The target is the helicase ATP-binding domain of the ATP-dependent RNA helicase DHH1 from Cryptococcus neoformans var. neoformans serotype D.

Target sequence: IPMALTGRDILARAKNGTGKTASFIIPTLNRINTSLSHIQALILVPTRELALQTSQVCKTLGAHIPNLQVMITTGGTTLRDDILRLQQPVHILVGTPGRILDLGSKGIASLNKCGVFVMDEADKLLSEDFMPVIEQTLALCPQERQVMLFSATFPWTVKEFKDQHMVQPYEI

Starting minibinder sequence: SKEEMEAAALHIEAVSLIFHKFANEDQFKDFLKKLKEFLKEDISPKLFEKMRQYLIEKFREYRKANQ

Backbone model:
Amino acid sequence: IPMALTGRDILARAKNGTGKTASFIIPTLNRINTSLSHIQALILVPTRELALQTSQVCKTLGAHIPNLQVMITTGGTTLRDDILRLQQPVHILVGTPGRILDLGSKGIASLNKCGVFVMDEADKLLSEDFMPVIEQTLALCPQERQVMLFSATFPWTVKEFKDQHMVQPYEI
Amino acid sequence: SKEEMEAAALHIEAVSLIFHKFANEDQFKDFLKKLKEFLKEDISPKLFEKMRQYLIEKFREYRKANQ
Repeated sequence: IPMALTGRDILARAKNGTGKTASFIIPTLNRINTSLSHIQALILVPTRELALQTSQVCKTLGAHIPNLQVMITTGGTTLRDDILRLQQPVHILVGTPGRILDLGSKGIASLNKCGVFVMDEADKLLSEDFMPVIEQTLALCPQERQVMLFSATFPWTVKEFKDQHMVQPYEI
Repeated sequence: SKEEMEAAALHIEAVSLIFHKFANEDQFKDFLKKLKEFLKEDISPKLFEKMRQYLIEKFREYRKANQ
């Protein structure tokens, strides 16, 4: 258990998809240094509603961290608003895969120092059609990164991602 | 239950990693109050209170050792 929280990849089964948000946010907050202005953690979720919920948990549990900057980006925000927001520091970026890849691939959001990569509801994120979006996004992050994967089910796409991109993850 | 005990242990370890993020015990207690709300479906109130008392004791030990 202690080693899982010190940077080892995490693989967690969440039967209801709702029950373990705090369990990935607390280790994520541990990795944030707000004296640095770059994106340090990326949290991928399948829906705008889950992104809003997750962002609120980050802000609530991180309320005592001075200057913590959490940004949400999904299909519900405009690209212009995202560009303007990203002119200021962002430490945690929460959003949906398509928008995040769009921002990252265009250089609008720099992920090259983002050492924490979280997928919540990974079975929904890793559809056969959208797996390449997730893999391209991960490729924008440092090769030395902590991957946390939370999923209710483990279809072949989730198992494939685990096998290809996670190194002996701590399983919860 | 076993799952409940495992969840408590995981969160004890996670919270212990972030003791340095809190300026004082009042901030830490406020954090634990917020954490309780997010863990209501995973950890019973009785078990959470044991977890809370343990964590406050460990936070005090951390503060004493680092002052």

Every structure and binding outcome here is a computed prediction, not a measurement.

## E13L and V15M

In the binder's first helix, Glu13 rests against target Ile1 and Leu5, while Val15 grazes target Ile26. What do E13L and V15M mean for binding?

Predicted binding is greatly reduced from the starting design, and no reliable complex emerges. Either the lost charge or the longer side chain at position 15 could be responsible.

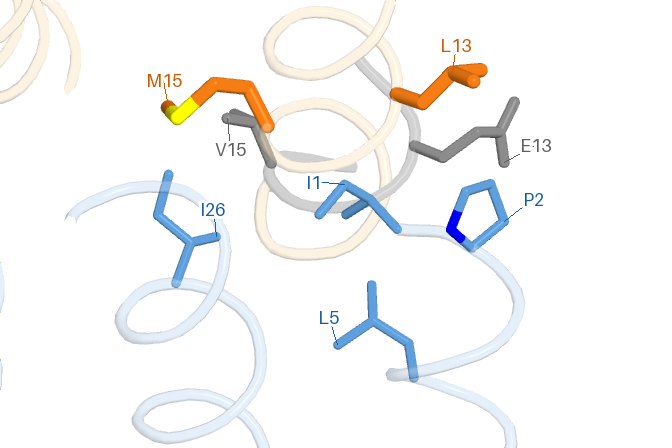
E13L and V15M near target Ile1, Pro2, Leu5 and Ile26, with old side chains gray, new ones orange and target residues blue. These views use one predicted model apiece and draw its polar contacts as dashes; the text follows the consensus of the predictions, so the two can differ.

## F31L and F38G

In the binder's second helix, Phe31 touches target Ile26 and Leu61, and Phe38 covers target Val57, Thr60 and Leu61. Do F31L and F38G undermine what the starting design does well?

Yes, they severely undermine predicted binding, leaving the binder's placement uncertain. Removing both rings probably strips cover from this mostly hydrophobic patch, and glycine may also loosen the helix.

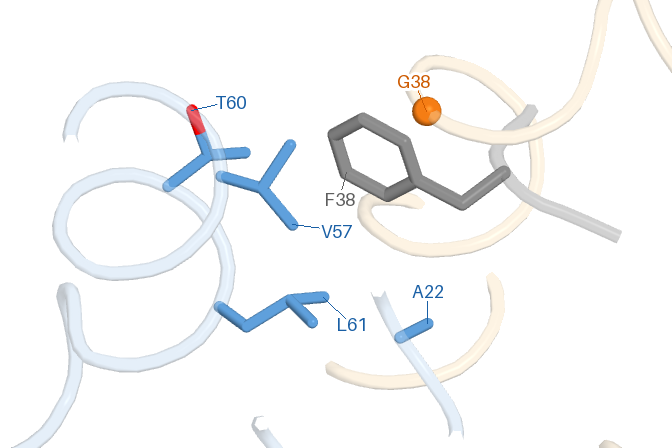
F38G beside target Ala22, Val57, Thr60 and Leu61.

## Q27T and F38M

Binder Gln27, also in the second helix, meets target His64, while Phe38 lies on the patch around target Val57. With Q27T and F38M, is binding stronger or weaker?

Weaker than the starting design, by prediction. Met38 keeps the ring's partners, but Thr27 makes no lasting contact. Binder Leu35 loses target Leu61, although His11 gains a hydrogen bond to the backbone of target Gly19. The lost packing may outweigh that gain.

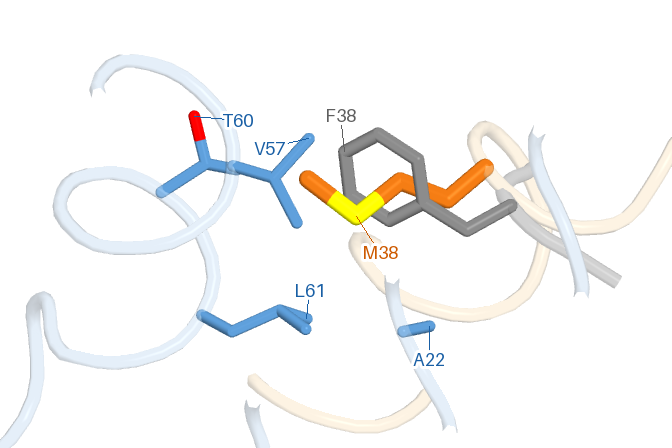
F38M with target Ala22, Val57, Thr60 and Leu61.

## E13I and A14G

Binder Glu13 touches target Ile1 and Leu5, and its neighbor Ala14 sits against target Ile26 and Pro27. Do E13I and A14G enhance binding?

No, modelled binding falls far below the starting design, with no dependable bound arrangement. Glycine removes a contacting methyl group and isoleucine replaces a charge, but their effects cannot be separated.

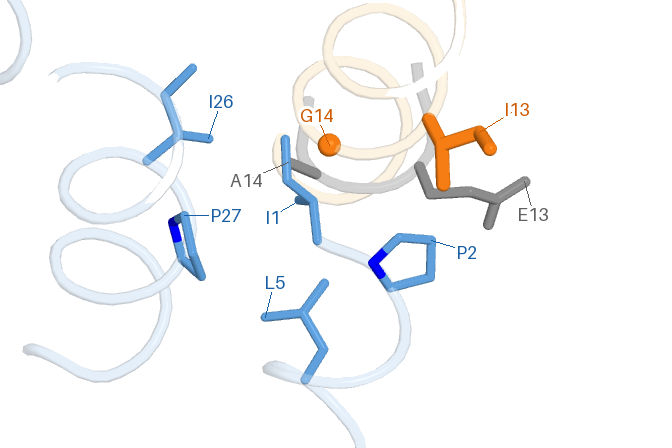
E13I and A14G near target Ile1, Leu5, Ile26 and Pro27.

## E13Y and F31L

Are E13Y and F31L likely to hurt the interaction, given that binder Glu13 meets target Ile1 and Leu5, and binder Phe31 meets target Ile26 and Leu61?

Yes, they are predicted to hurt it badly, so the starting design stays. The binder cannot be placed reliably. Both positions have appeared only in paired mutations, leaving the cause open.

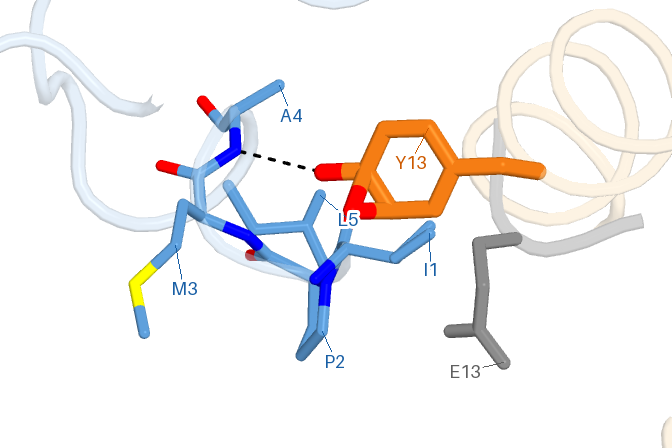
E13Y beside target residues Ile1 through Leu5.

## E13V

What is the consequence of E13V alone, which replaces the binder glutamate lying against target Ile1 and Leu5?

Predicted binding is much reduced from the starting design. Val13 touches target Pro2 instead of the former partners. A short, branched side chain probably lacks glutamate's reach and polarity, and losing glutamate may have contributed to the earlier setbacks here.

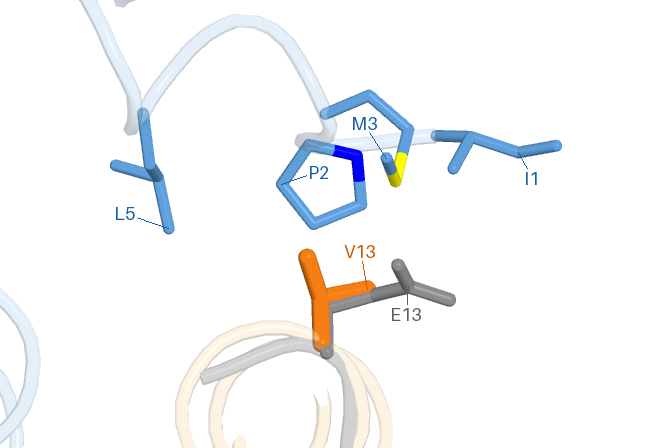
E13V with target Ile1, Pro2, Met3 and Leu5.

## D42Y

Asp42, in the binder's second helix, sits against target Gly19. Does D42Y undermine the starting design?

Yes, its predicted binding drops sharply. Tyr42 keeps target Gly19 and adds target Thr18, so the contacts do not explain the loss. The site may prefer a small or negatively charged side chain.

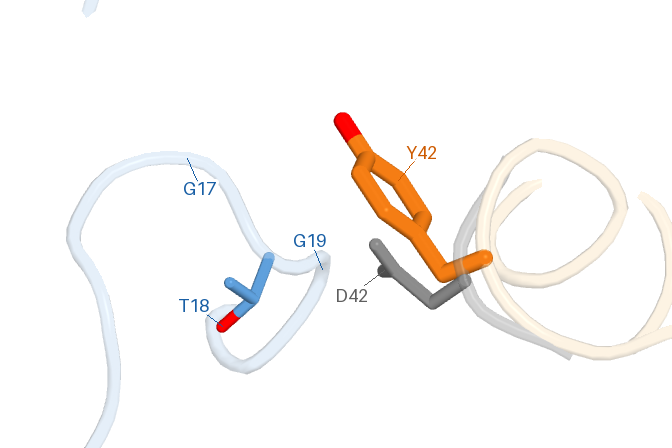
D42Y near target Gly17, Thr18 and Gly19, with the old binder laid onto the new pose.

## H11F

His11, in the binder's first helix, touches target Ser23. Which word suits binding after H11F, stronger or weaker?

Stronger, in the prediction, and this becomes the best design so far. Phe11 contacts target Ala22, Ser23 and Ile26. Binder Phe38 also gains packing with target Thr18, and its backbone hydrogen-bonds to target Thr18 and Gly19. The nonpolar ring probably suits the alanine and isoleucine better than histidine does, and may help seat the second helix.

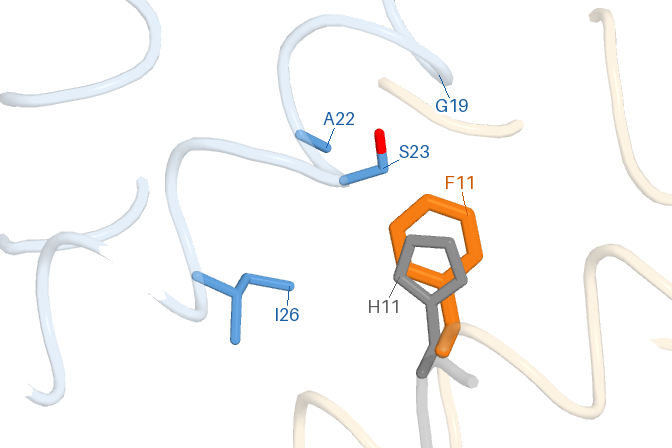
H11F among target Gly19, Ala22, Ser23 and Ile26.

## F38L and D42K

With H11F carried forward, binder Phe38 touches target Thr18, Val57, Thr60 and Leu61, while Asp42 only brushes target Gly19. Do F38L and D42K enhance binding?

No, they greatly reduce computed binding. Leu38 keeps the backbone hydrogen bonds and target Val57 and Leu61, but loses packing against target Thr18 and Thr60. Lys42 settles against target Gly19. The charge reversal may be costly, though this pair does not isolate it.

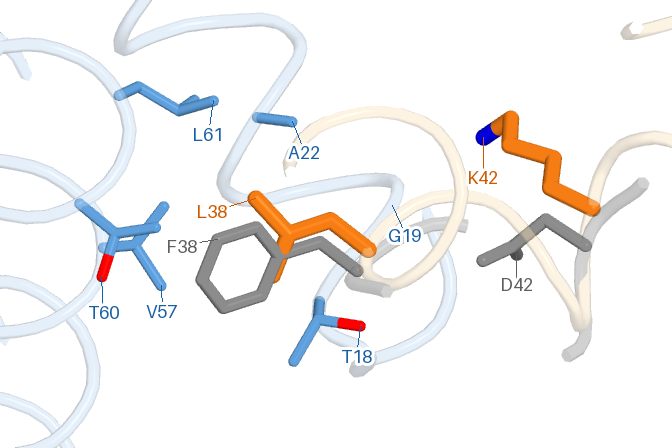
F38L and D42K near target Thr18, Gly19, Val57 and Leu61.

## D30E

Asp30, in the binder's second helix, has no consistent target partner. Is D30E likely to hurt the interaction?

Yes, predicted binding is far poorer than with H11F alone. Glu30 has no steady partner either. Binder Ala14 and Leu35 lose target Ile26, while binder Leu10 gains target Ile1. This suggests an indirect shift, whose cause is unclear.

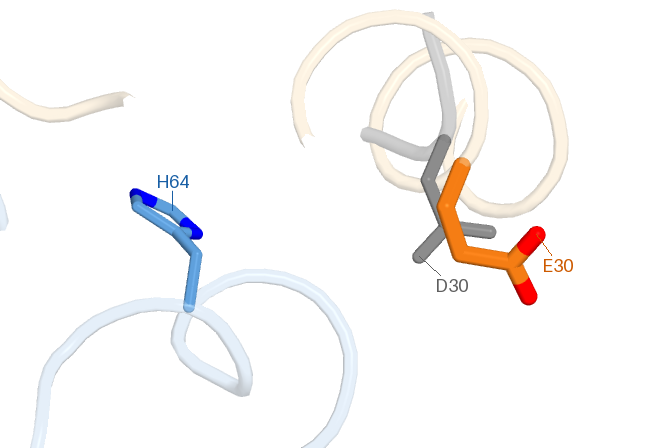
D30E and target His64.

## K34Q

Lys34, a turn farther along the binder helix, leans on target Thr60. How does K34Q affect binding?

It is expected to fall far below the best design so far. Gln34 still meets target Thr60, but binder Ala14 and Ile18 both lose target Ile26. Lysine's charge or length may help hold the helices in position.

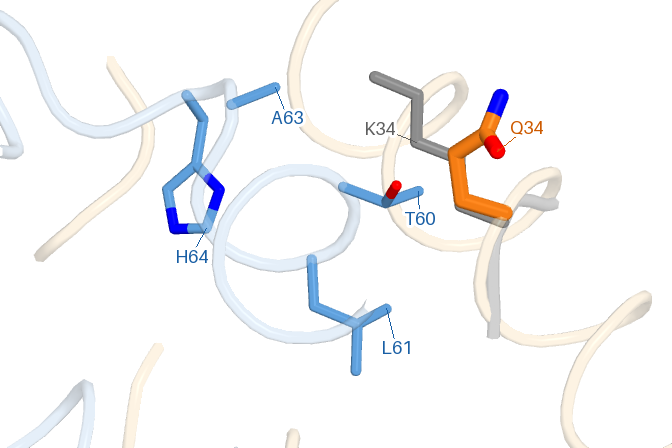
K34Q beside target Thr60, Leu61, Ala63 and His64.

## I18Q

Ile18, in the binder's first helix, contacts target Ile26 and Asn30. Does I18Q undermine the best design so far?

Yes, predicted binding suffers heavily. Gln18 keeps target Asn30 and hydrogen-bonds to the backbone of target Ile26, but packing against Ile26 disappears here and at binder Ala14, Phe31 and Leu35. The new bond and scattered gains elsewhere apparently cannot replace that hydrophobic cluster.

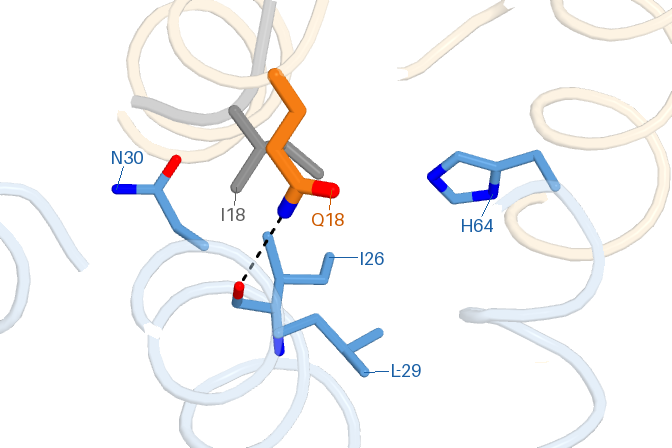
I18Q with target Ile26, Leu29, Asn30 and His64.

## F11Q and D42K

Binder Phe11 covers target Ala22, Ser23 and Ile26, and binder Asp42 skims target Gly19. Do F11Q and D42K make binding stronger or weaker?

Far weaker than the H11F design, by prediction, with no trustworthy complex. Polar glutamine probably forfeits the ring's packing, though Lys42 may share the blame.

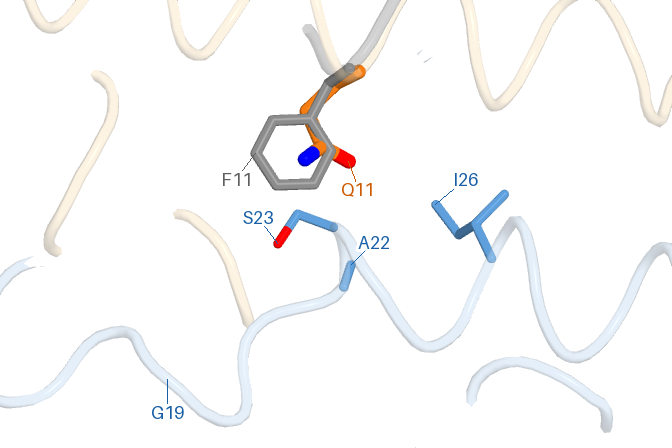
F11Q among target Gly19, Ala22, Ser23 and Ile26.

## L17F and F31M

Leu17, in the binder's first helix, touches target Leu5, while binder Phe31 spans target Ile26, Leu61 and His64. Do L17F and F31M enhance binding?

No, modelled binding is greatly reduced, and the binder's position is unresolved. A ring may crowd position 17, or flexible methionine may poorly replace the ring at 31. Neither mutation is kept.

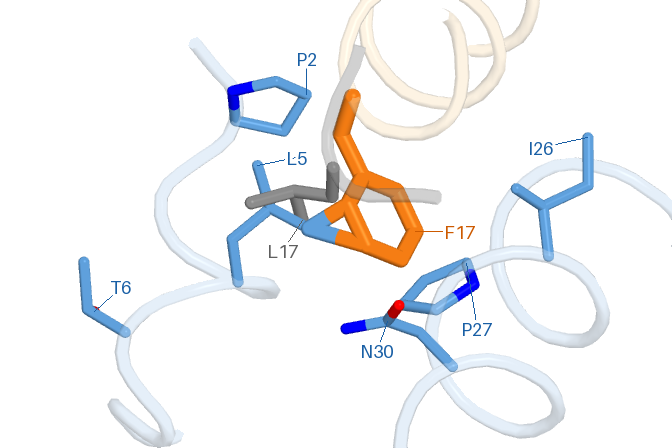
L17F near target Leu5, Thr6, Pro27 and Asn30.

## V15F

Binder Val15 makes only glancing contact with target Ile26. Is V15F likely to hurt the interaction?

Yes, predicted binding is much worse than for the H11F design, and no convincing complex forms. Together with the earlier design containing V15M, this suggests little room for a larger side chain.

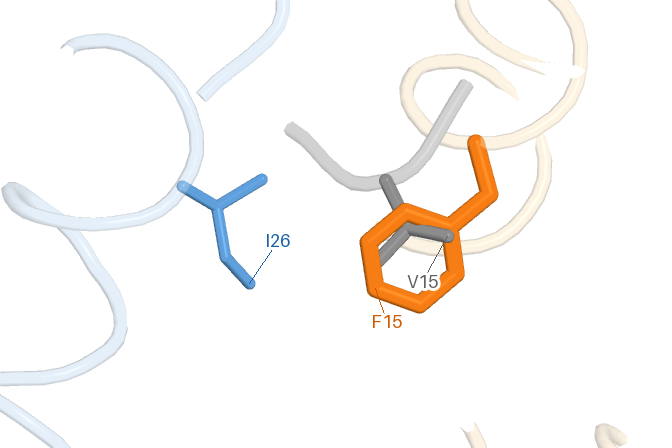
V15F beside target Ile26.

## F38L and F59Y

Binder Phe38 lies against target Thr18, Val57, Thr60 and Leu61, whereas Phe59, in the binder's third helix, has no stable target contact. What follows from F38L and F59Y?

Predicted binding is enhanced, and both join H11F in the best design so far. Leu38 keeps the backbone hydrogen bonds and every partner except target Thr60. Tyr59 stays off the interface, and binder Leu35 loses target Ile26.

These contacts do not explain the gain, and neither mutation can claim it alone. Leucine is evidently acceptable here, which casts more suspicion on its earlier companion, D42K.

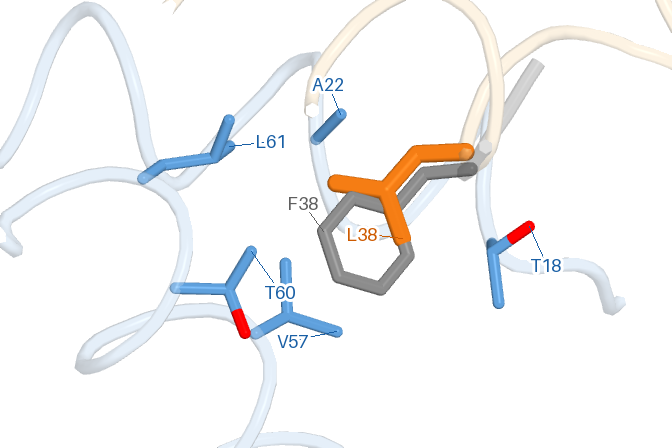
F38L with target Thr18, Ala22, Val57, Thr60 and Leu61.

## E6K and A14L

In the binder's first helix, Glu6 has no regular target partner, and Ala14 touches target Ile26. Do E6K and A14L undermine the best design so far?

No, they are predicted to build on it, and both are kept. Leu14 reaches target Ser23, Ile26 and Pro27, and binder Leu17 gains target Pro27. Lys6 makes no steady contact. Leucine plausibly fills space that alanine leaves open, though the charge change at position 6 may contribute.

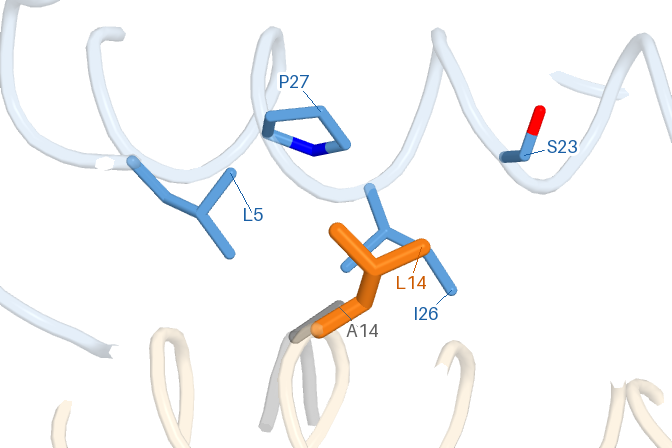
A14L among target Leu5, Ser23, Ile26 and Pro27.

## Which design is best overall?

The design carrying E6K, H11F, A14L, F38L and F59Y is predicted to bind far better than the start.

Final sequence: SKEEMKAAALFIELVSLIFHKFANEDQFKDFLKKLKELLKEDISPKLFEKMRQYLIEKYREYRKANQ

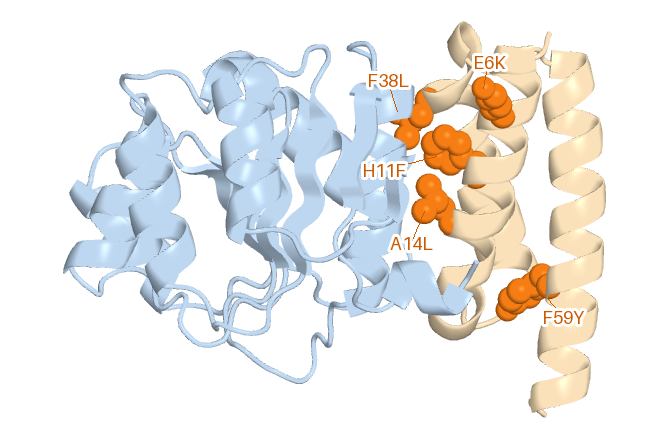
The final complex, with the target pale blue, the binder pale orange and side chains that differ from the start as orange spheres.

## What does this target want from a binder?

The predictions favor hydrophobic cover around target Ile26, supplied by binder Phe11, Leu14, Ile18 and Phe31. Binder Leu17 extends it toward target Leu5 and Pro27. Binder position 38 suits leucine or phenylalanine against target Val57 and Leu61, with backbone hydrogen bonds to target Thr18 and Gly19.

Around that core, they favor keeping the binder's charged Glu13, Lys34 and Asp42. In the final model, Glu13 and Lys21 hydrogen-bond to the target backbone at Ile1 and Ile32 respectively, and binder His20 bonds to target Asn30.

On the binder, the predictions argue against hydrophobic replacements at 13, extra bulk at 15 or 42, and glutamine at 18 or 34. Designs with glycine at 14 or 38, or without Phe31, also fare poorly, though only paired mutations test these. Even conservative D30E is unfavorable, so a mutation outside the interface is worth checking for its effect on packing around target Ile26.